Client: What chemical problem does this site on a response regulatory domain-containing protein from Myxococcia pose for an antibody Fv?

Target sequence: MLNCVLAVDDDLDILMAFKDVLELEGHRVLLARGGREALELLGQGERPDVILLDLMMPDGNGWEFRDRQLADASLASIPVVVISGQGVSAREVIALGVDDYLKKPVDVERLLGAVSRFASAREEDVPHA

Starting Fv: VH: QVQLQESGPGLVKPSETLSLTCTVSGFSIEGYFVHWVRQAPGKGLEWLGVINYQDITAYNTPFTSRLTISVDTSKNQFSLKLSSVTAADTAVYYCARQRTTNLLHWGQGTLVTVSS VL: EIVLTQSPDFQSVTPKEKVTITCRASQSIGRALHWYQQKPDQSPKLLIKHTSILASGIPSRFSGSGSGTDFTLTINSLEAEDAATYYCQQYYGAQWTFGQGTKLEIK

Structure prediction before any mutation:
């Protein structure tokens, strides 16, 4: 099954590494070098199944992107996995309310696992009777 | 089917430790945050804390000296220990799985009574 | 700690009425607020997420609004099955809290 993944990171080498790994597994990958570019793609109607989000980017840091996403009903339910290379505290991860956190350098198996788990998670938004 | 089920002793003596387990099924424990919430009889919901499979954890501030939340990935279980209990800790205890920022999937809850 | 104060604590209501429940936060929480419904002897059920977004399967008679410190849950044309206790919950930061609850009963 093909999933659409939006990867958001200011480091092009990291974005290209994610793209290579995810496309090899059959995923469609969208790349954004910042939160503003990510919002532009979403504004054009792109609806990824999961977002991989770097927290610390120049303009439009990950916190800012997350706030805008949650304020938009059409985007708020898209799962987010945070990826960070520096010590992000447990408090900060929890405060973002994201679905998972992966520390750089990202283990390939963990990246693919997170994408697989969360790309299908939208079906779980319906409560059981 | 996503399921969470709380289990543990229904009766705990004052000053002892309350211990509960949340057993999960129908999803991989990897990648999810699980919260503990309690509700004293006739009272409102009280958030206790959160943990995920990586042991990323936070506690409600009043409980930080008495509360431990833990995870055992080999058993698909999350655990809660609350030490030095009093009658004020009598409540239904829930575990719930986080989805984005909300609690969509809840266990049925288990009543724990603290009584001498 | 961010305290959420709901109003009213209790309301006896007639079917078809419009019902409004308020939640006030002790500090600004932006839009970081959910509403839950809990019926007797049941686990809480997610009702409204992110202030105003209906959870899947929730009837359109429910709506939410607000920002900052003042939030409102509205039930337009109440139905008998809406008799329950309603809780607001904030997720601003790492310390979550619930309001004390608002119980609605049918007259």
């Amino acid at each position: 099954m093909l999933n659409c993944v939006l990867a958001v990171d200011d480091d092009l080498d990291i974005l290209m590494a994610f793209k290579d790994v995810l496309e090899l597994e059959g995923h469609r990958v969208l790349l954004a070098r910042g939160g503003r570019e990510a919002l532009e793609l979403l504004g054009q109607g792109e609806r990824p199944d999961v977002i991989l989000l770097d927290l610390m980017m120049p303009d439009g840091n990950g916190w800012e992107f997350r706030d805008r996403q949650l304020a938009d009903a059409s985007l708020a339910s898209i799962p987010v996995v945070v990826i960070s290379g520096q010590g992000v505290s447990a408090r900060e991860v929890i405060a973002l309310g994201v679905d998972d956190y992966l520390k750089k350098p990202v283990d390939v198996e963990r990246l693919l696992g997170a994408v697989s788990r969360f790309a299908s998670a939208r079906e779980e938004d319906v409560p059981h009777a | 089917q996503v399921q969470l089920q709380e289990s543990g002793p229904g009766l705990v003596k004052p000053s002892e430790t309350l211990s509960l387990t949340c057993t999960v099924s129908g999803f991989s424990i990897e990648g999810y945050f699980v919260h503990w919430v309690r509700q004293a009889p006739g009272k409102g919901l009280e958030w206790l804390g959160v943990i995920n499979y990586q042991d990323i954890t936070a506690y409600n501030t009043p409980f930080t000296s008495r509360l431990t939340i833990s995870v055992d990935t080999s058993k698909n279980q999350f655990s809660l220990k609350l030490s030095s209990v009093t009658a004020a800790d009598t409540a239904v205890y829930y575990c719930a799985r986080q989805r984005t920022t909300n609690l969509l999937h809840w266990g049925q809850g288990t009543l724990v009574t603290v009584s001498s | 700690e961010i305290v959420l104060t709901q109003s009213p604590d209790f309301q006896s209501v007639t079917p078809k009425e419009k019902v409004t429940i308020t939640c006030r936060a002790s500090q600004s929480i932006g839009r970081a607020l959910h509403w839950y419904q809990q019926k007797p002897d049941q686990s809480p059920k997610l009702l409204i997420k992110h202030t105003s977004i209906l959870a899947s399967g929730i009837p359109s008679r429910f709506s939410g609004s607000g920002s900052g410190t003042d939030f409102t849950l509205t039930i337009n044309s109440l139905e008998a099955e809406d008799a329950a206790t309603y809780y607001c919950q904030q997720y601003y930061g790492a310390q979550w809290t619930f309001g004390q609850g608002t119980k609605l009963e049918i007259k």

Consultant: A binder must cover a nonpolar helical patch, the target's Ala90, Val93 and Ile94, while accommodating both kinds of charge: its acidic Asp99, Asp100, Glu124 and Asp125, and its basic Arg110 and Arg117. Numbering is sequential along each chain, not by an antibody scheme. All structures and outcomes here are computed, not measured.

Client: The first mutant has asparagine in place of heavy-chain Thr100, whose backbone hydrogen-bonds to target Asp99. Which way does binding move?

Consultant: Upward: predicted binding improves, and this becomes the baseline, the best design so far. Asparagine keeps that bond and adds one to the backbone of target Ser77. Its longer amide side chain probably reaches a loop that threonine cannot.

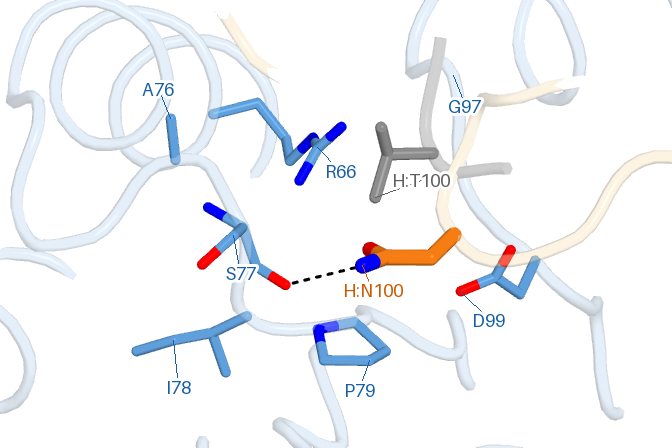
Asparagine (orange) in place of heavy-chain Thr100 (gray), with target residues including Ala76, Ser77 and Asp99 (blue). Each close-up shows one of several predicted models, with close polar atoms joined by dashes; the discussion ignores those that don't recur across predictions.

Client: Take phenylalanine in place of heavy-chain Tyr32, which rests against target Arg117 and Phe118, and prolines in place of light-chain Gly30, which grazes target Leu70 and Ala71, and light-chain Ala94, which contacts target Ile94 and Ala95. Tighter, looser or the same?

Consultant: Looser, by prediction, so the baseline stays. The prolines meet target Ala71 and Ala95 respectively, but light-chain position 94 loses target Ile94, and the phenylalanine has no stable partner. Either loss could be responsible.

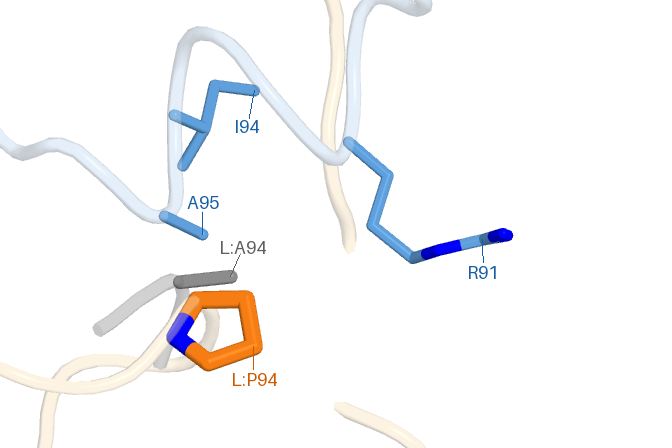
Proline in place of light-chain Ala94, with target Arg91, Ile94 and Ala95.

Client: In the heavy chain, consider lysine in place of Thr57, asparagine in place of Ala58 and tyrosine in place of Asn102. The threonine skims target Ala90 and Ile94, the alanine sits against that isoleucine, and the old asparagine has no lasting contact. Does this improve or worsen binding?

Consultant: It improves modelled binding, and all three are kept. The new residues touch only lightly: lysine at target Ala90 and Ile94, asparagine at target Arg91 and Ile94, tyrosine at target Asp125. The benefit may be indirect. Although some contacts elsewhere disappear, heavy-chain Arg99 gains a salt bridge to target Asp99, and it and heavy-chain Asn100 gain hydrogen bonds to the target backbone at Ser77 and Ala76.

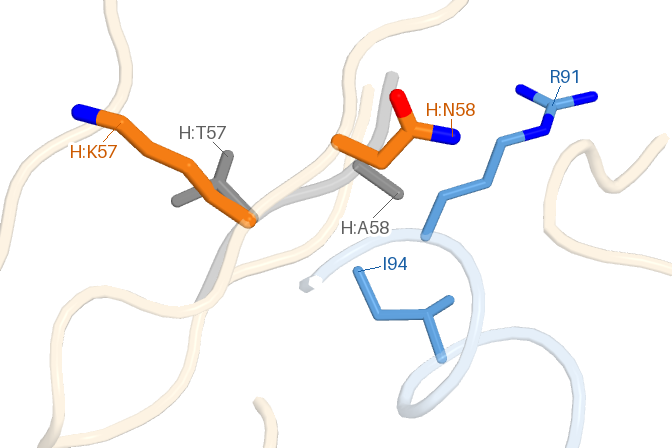
Lysine and asparagine in place of heavy-chain Thr57 and Ala58, with target Arg91 and Ile94.

Client: Is methionine in place of light-chain Ser56, which brushes target Glu124, a help, a hindrance or neither?

Consultant: Neither, really, in the prediction, so serine stays. Methionine lies against target Glu123, a charged neighbour that probably offers it little nonpolar burial.

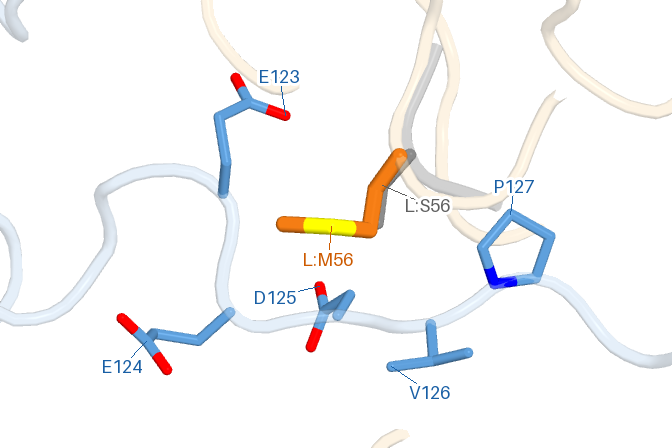
Methionine in place of light-chain Ser56, with target Glu123 through Pro127.

Client: Heavy-chain Gln54 hydrogen-bonds to the backbone of target Tyr101. Heavy-chain Ile56 covers target Ala90, Val93 and Ile94, and heavy-chain Lys57 skims that patch. I only have budget for improvements. Does tyrosine in place of the glutamine, with valines in place of the other two, qualify?

Consultant: It doesn't; predicted binding falls sharply. Tyrosine trades the backbone bond for a hydrogen bond to target Arg110, and heavy-chain Val56 meets target Tyr101 instead of Val93. Heavy-chain Tyr53 also loses target Asp100, and light-chain Ala94 loses target Ile94. The loop seems to sit differently, though no single mutation can be blamed.

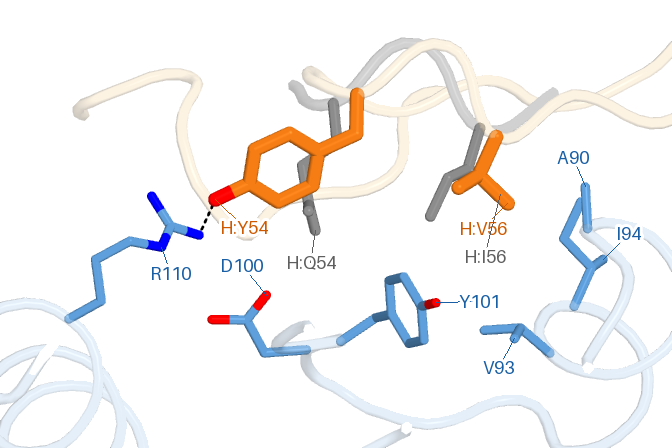
Tyrosine and valine in place of heavy-chain Gln54 and Ile56, with target Val93, Ile94, Tyr101 and Arg110.

Client: Heavy-chain Gly31 lightly touches target Asp99, Asp100, Arg117 and Phe118. Suppose that chain has arginine in place of Gly31, phenylalanine in place of Tyr32, which leans on target Arg117 and Phe118, and isoleucine in place of Tyr102, which grazes target Asp125. Should it bind worse than the baseline?

Consultant: Yes, far worse by prediction, so it is dropped. Neither phenylalanine nor isoleucine holds a contact, and the arginine presses against target Arg117. Charge repulsion and lost tyrosine packing plausibly both contribute.

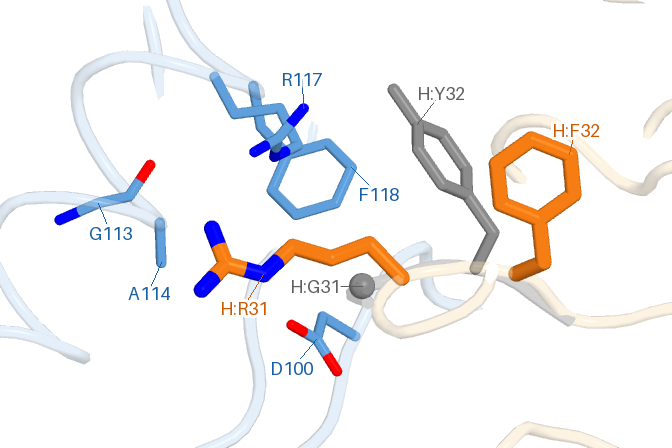
Arginine and phenylalanine in place of heavy-chain Gly31 and Tyr32, with target Arg117 and Phe118.

Client: Now put serine in place of that same heavy-chain Gly31, phenylalanine in place of heavy-chain Tyr102, and leucine in place of light-chain Gly93, which just reaches target Ile94 and Ala95. In which direction does binding go?

Consultant: Downward: computed binding deteriorates greatly, and the baseline stands. Serine hydrogen-bonds to target Arg117, phenylalanine meets target Asp125, and leucine finds no steady partner. Heavy-chain Tyr32 loses its packing against target Arg117, so serine may be displacing a useful neighbour, though its effect isn't isolated.

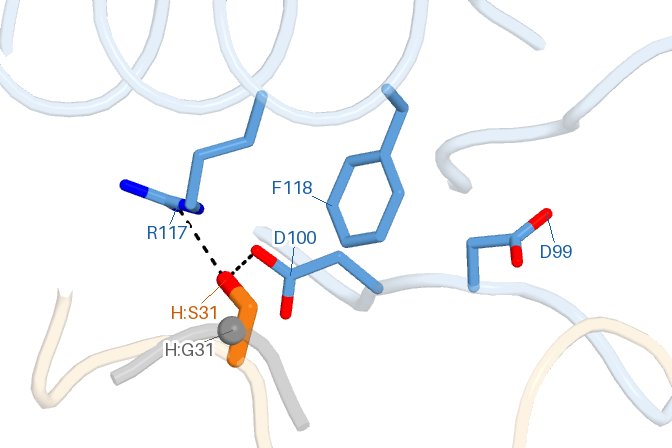
Serine in place of heavy-chain Gly31, with target Asp99, Asp100, Arg117 and Phe118.

Client: In the light chain, take valine in place of Ile53, lysine in place of Tyr92 and isoleucine in place of Gln95. The old residues respectively contact target Ala73, lack a stable contact, and brush target Arg91. Is binding improved or worsened?

Consultant: Improved, by prediction, and all three join the baseline. Valine still meets target Ala73, lysine has no stable partner, and isoleucine brushes target Arg91. These contacts don't explain the gain.

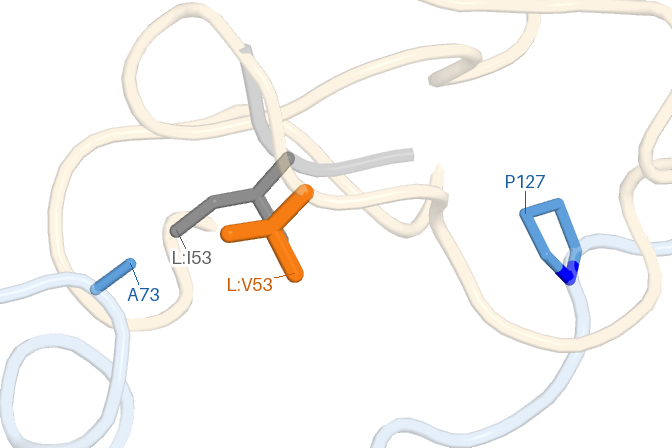
Valine in place of light-chain Ile53, with target Ala73 and Pro127.

Client: Heavy-chain Tyr102 now rests against target Glu124 and hydrogen-bonds to it. Does phenylalanine in its place, alone, help or hinder?

Consultant: Neither; expected binding is about the same, and tyrosine stays. The ring still meets target Glu124 without the hydrogen bond, suggesting that the hydroxyl adds little, perhaps because water competes for it.

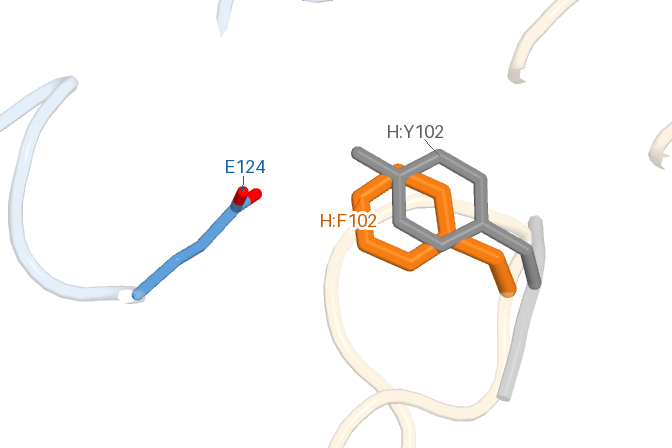
Phenylalanine in place of heavy-chain Tyr102, with target Glu124.

Client: Does threonine in place of heavy-chain Gln54, the partner of target Tyr101's backbone, earn a share of my budget?

Consultant: It doesn't; predicted binding is flat. The shorter threonine makes no lasting contact, so glutamine's hydrogen bond looks dispensable. Its loss alone therefore probably doesn't explain the earlier mutant with tyrosine here.

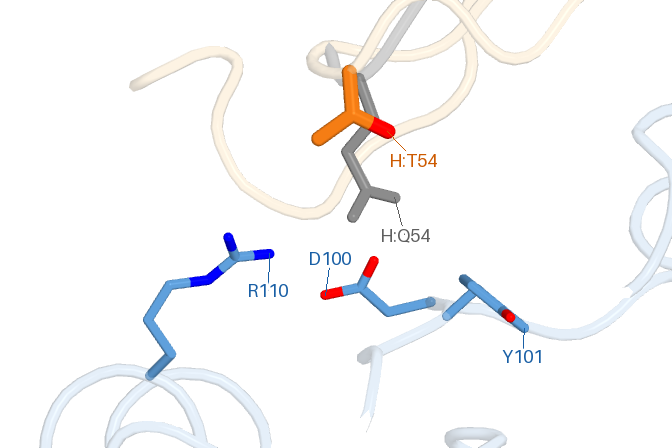
Threonine in place of heavy-chain Gln54, with target Asp100, Tyr101 and Arg110.

Client: Consider isoleucine in place of heavy-chain Val34 and alanine in place of light-chain Thr51, where neither original engages the target, plus threonine in place of light-chain Gly93, which skims target Ile94 and Ala95. Should this mutant bind worse?

Consultant: No, it is predicted to roughly match the baseline, which stays. Of the new residues only threonine touches, faintly, at target Ala95. Heavy-chain Asn58 gains a hydrogen bond to target Arg91 with no evident net benefit.

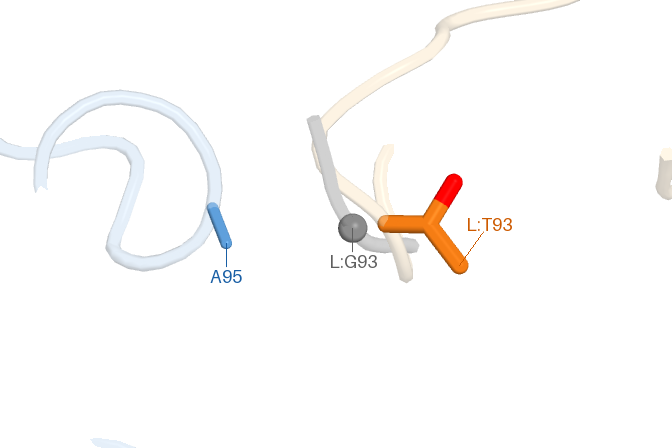
Threonine in place of light-chain Gly93, with target Ala95.

Client: Which way does binding move with only arginine in place of heavy-chain Gly31, the glycine grazing target Asp99, Asp100, Arg117 and Phe118?

Consultant: Downward: modelled binding deteriorates, so glycine stays. Arginine lies against target Gly113, Arg117 and Phe118, but brings its positive charge close to the target arginine's. Repulsion or crowding probably outweighs the added contact.

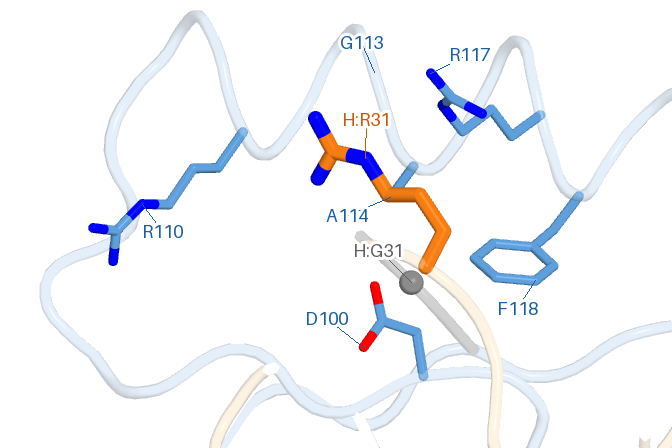
Arginine in place of heavy-chain Gly31, with target Gly113, Arg117 and Phe118.

Client: What about phenylalanine in place of heavy-chain Leu104, which lies along target Glu124 and Asp125: tighter, looser or the same?

Consultant: About the same, as computed, so leucine stays. The ring contacts target Asp125 and Pro127, apparently exchanging one modest contact on this loop for another.

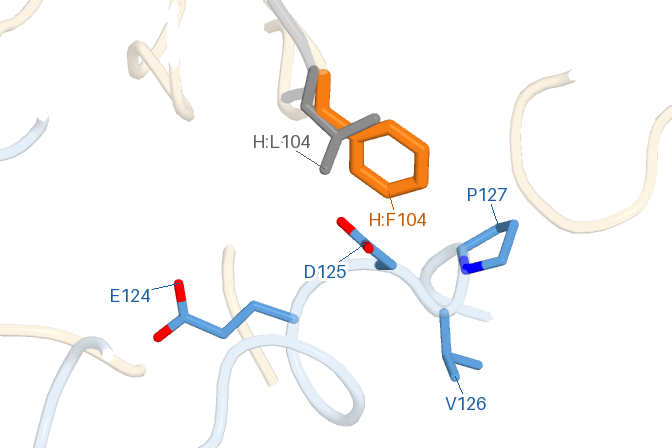
Phenylalanine in place of heavy-chain Leu104, with target Glu124 through Pro127.

Client: Take valine in place of heavy-chain Ile29, alanine in place of light-chain Thr51 and serine in place of light-chain Tyr91. Only the tyrosine touches the target, lightly, at its Leu70. Does this improve or worsen binding?

Consultant: Neither; the prediction looks neutral, and the baseline holds. None of the new residues engages the target. Heavy-chain Glu30 loses its backbone hydrogen bond to target Arg117, seemingly at little cost.

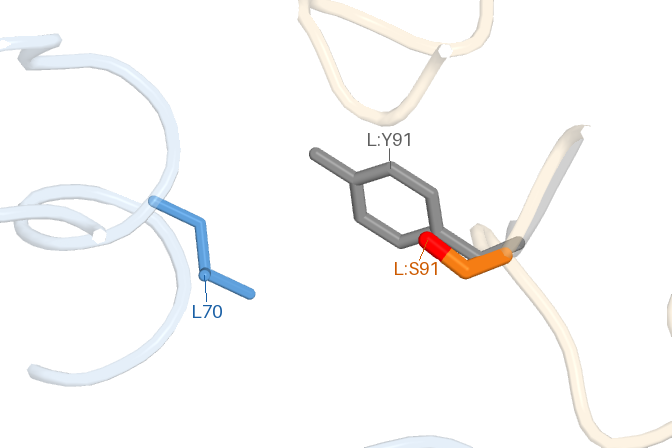
Serine in place of light-chain Tyr91, with target Leu70.

Client: Which design is best overall?

Consultant: The eighth mutant, predicted to bind far better than the start, with a confidently modelled interface. It carries heavy-chain Lys57, Asn58, Asn100 and Tyr102, and light-chain Val53, Lys92 and Ile95.

Final Fv: VH: QVQLQESGPGLVKPSETLSLTCTVSGFSIEGYFVHWVRQAPGKGLEWLGVINYQDIKNYNTPFTSRLTISVDTSKNQFSLKLSSVTAADTAVYYCARQRNTYLLHWGQGTLVTVSS VL: EIVLTQSPDFQSVTPKEKVTITCRASQSIGRALHWYQQKPDQSPKLLIKHTSVLASGIPSRFSGSGSGTDFTLTINSLEAEDAATYYCQQYKGAIWTFGQGTKLEIK

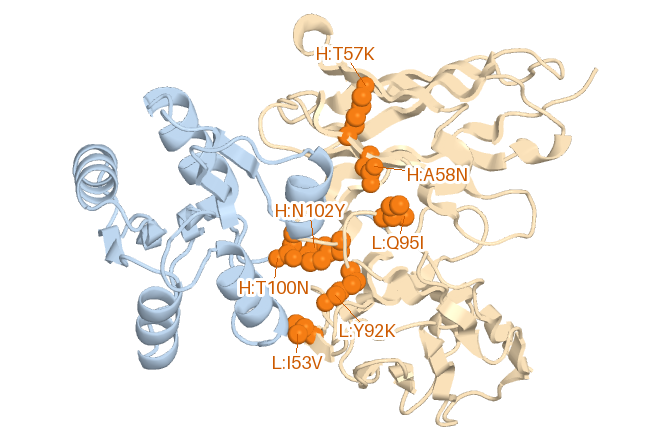
The whole final complex, target pale blue and binder pale orange, with side chains that differ from the start as orange spheres.

Client: So what does this target want from a binder?

Consultant: The predictions favor nonpolar side chains around target Ile94, supplied by heavy-chain Val50 and Ile56 and light-chain Ala94. They favor polar partners for the acids: heavy-chain Arg99 for target Asp99, heavy-chain Tyr53 for target Asp100, and light-chain Lys49 for target Glu124. Asparagine at heavy-chain position 100, reaching the target backbone around Ala76 and Ser77, is the only gain traced to a single mutation.

Beside target Arg117 and Phe118, they favor heavy-chain Gly31 and Tyr32. Avoid arginine in place of that glycine, and be wary of removing the tyrosine's hydroxyl or shortening heavy-chain Ile56, although those two mutations appear only in combinations. Heavy-chain position 54 tolerates threonine, and heavy-chain positions 102 and 104 tolerate phenylalanine. An extra contact or hydrogen bond does not by itself ensure better predicted binding.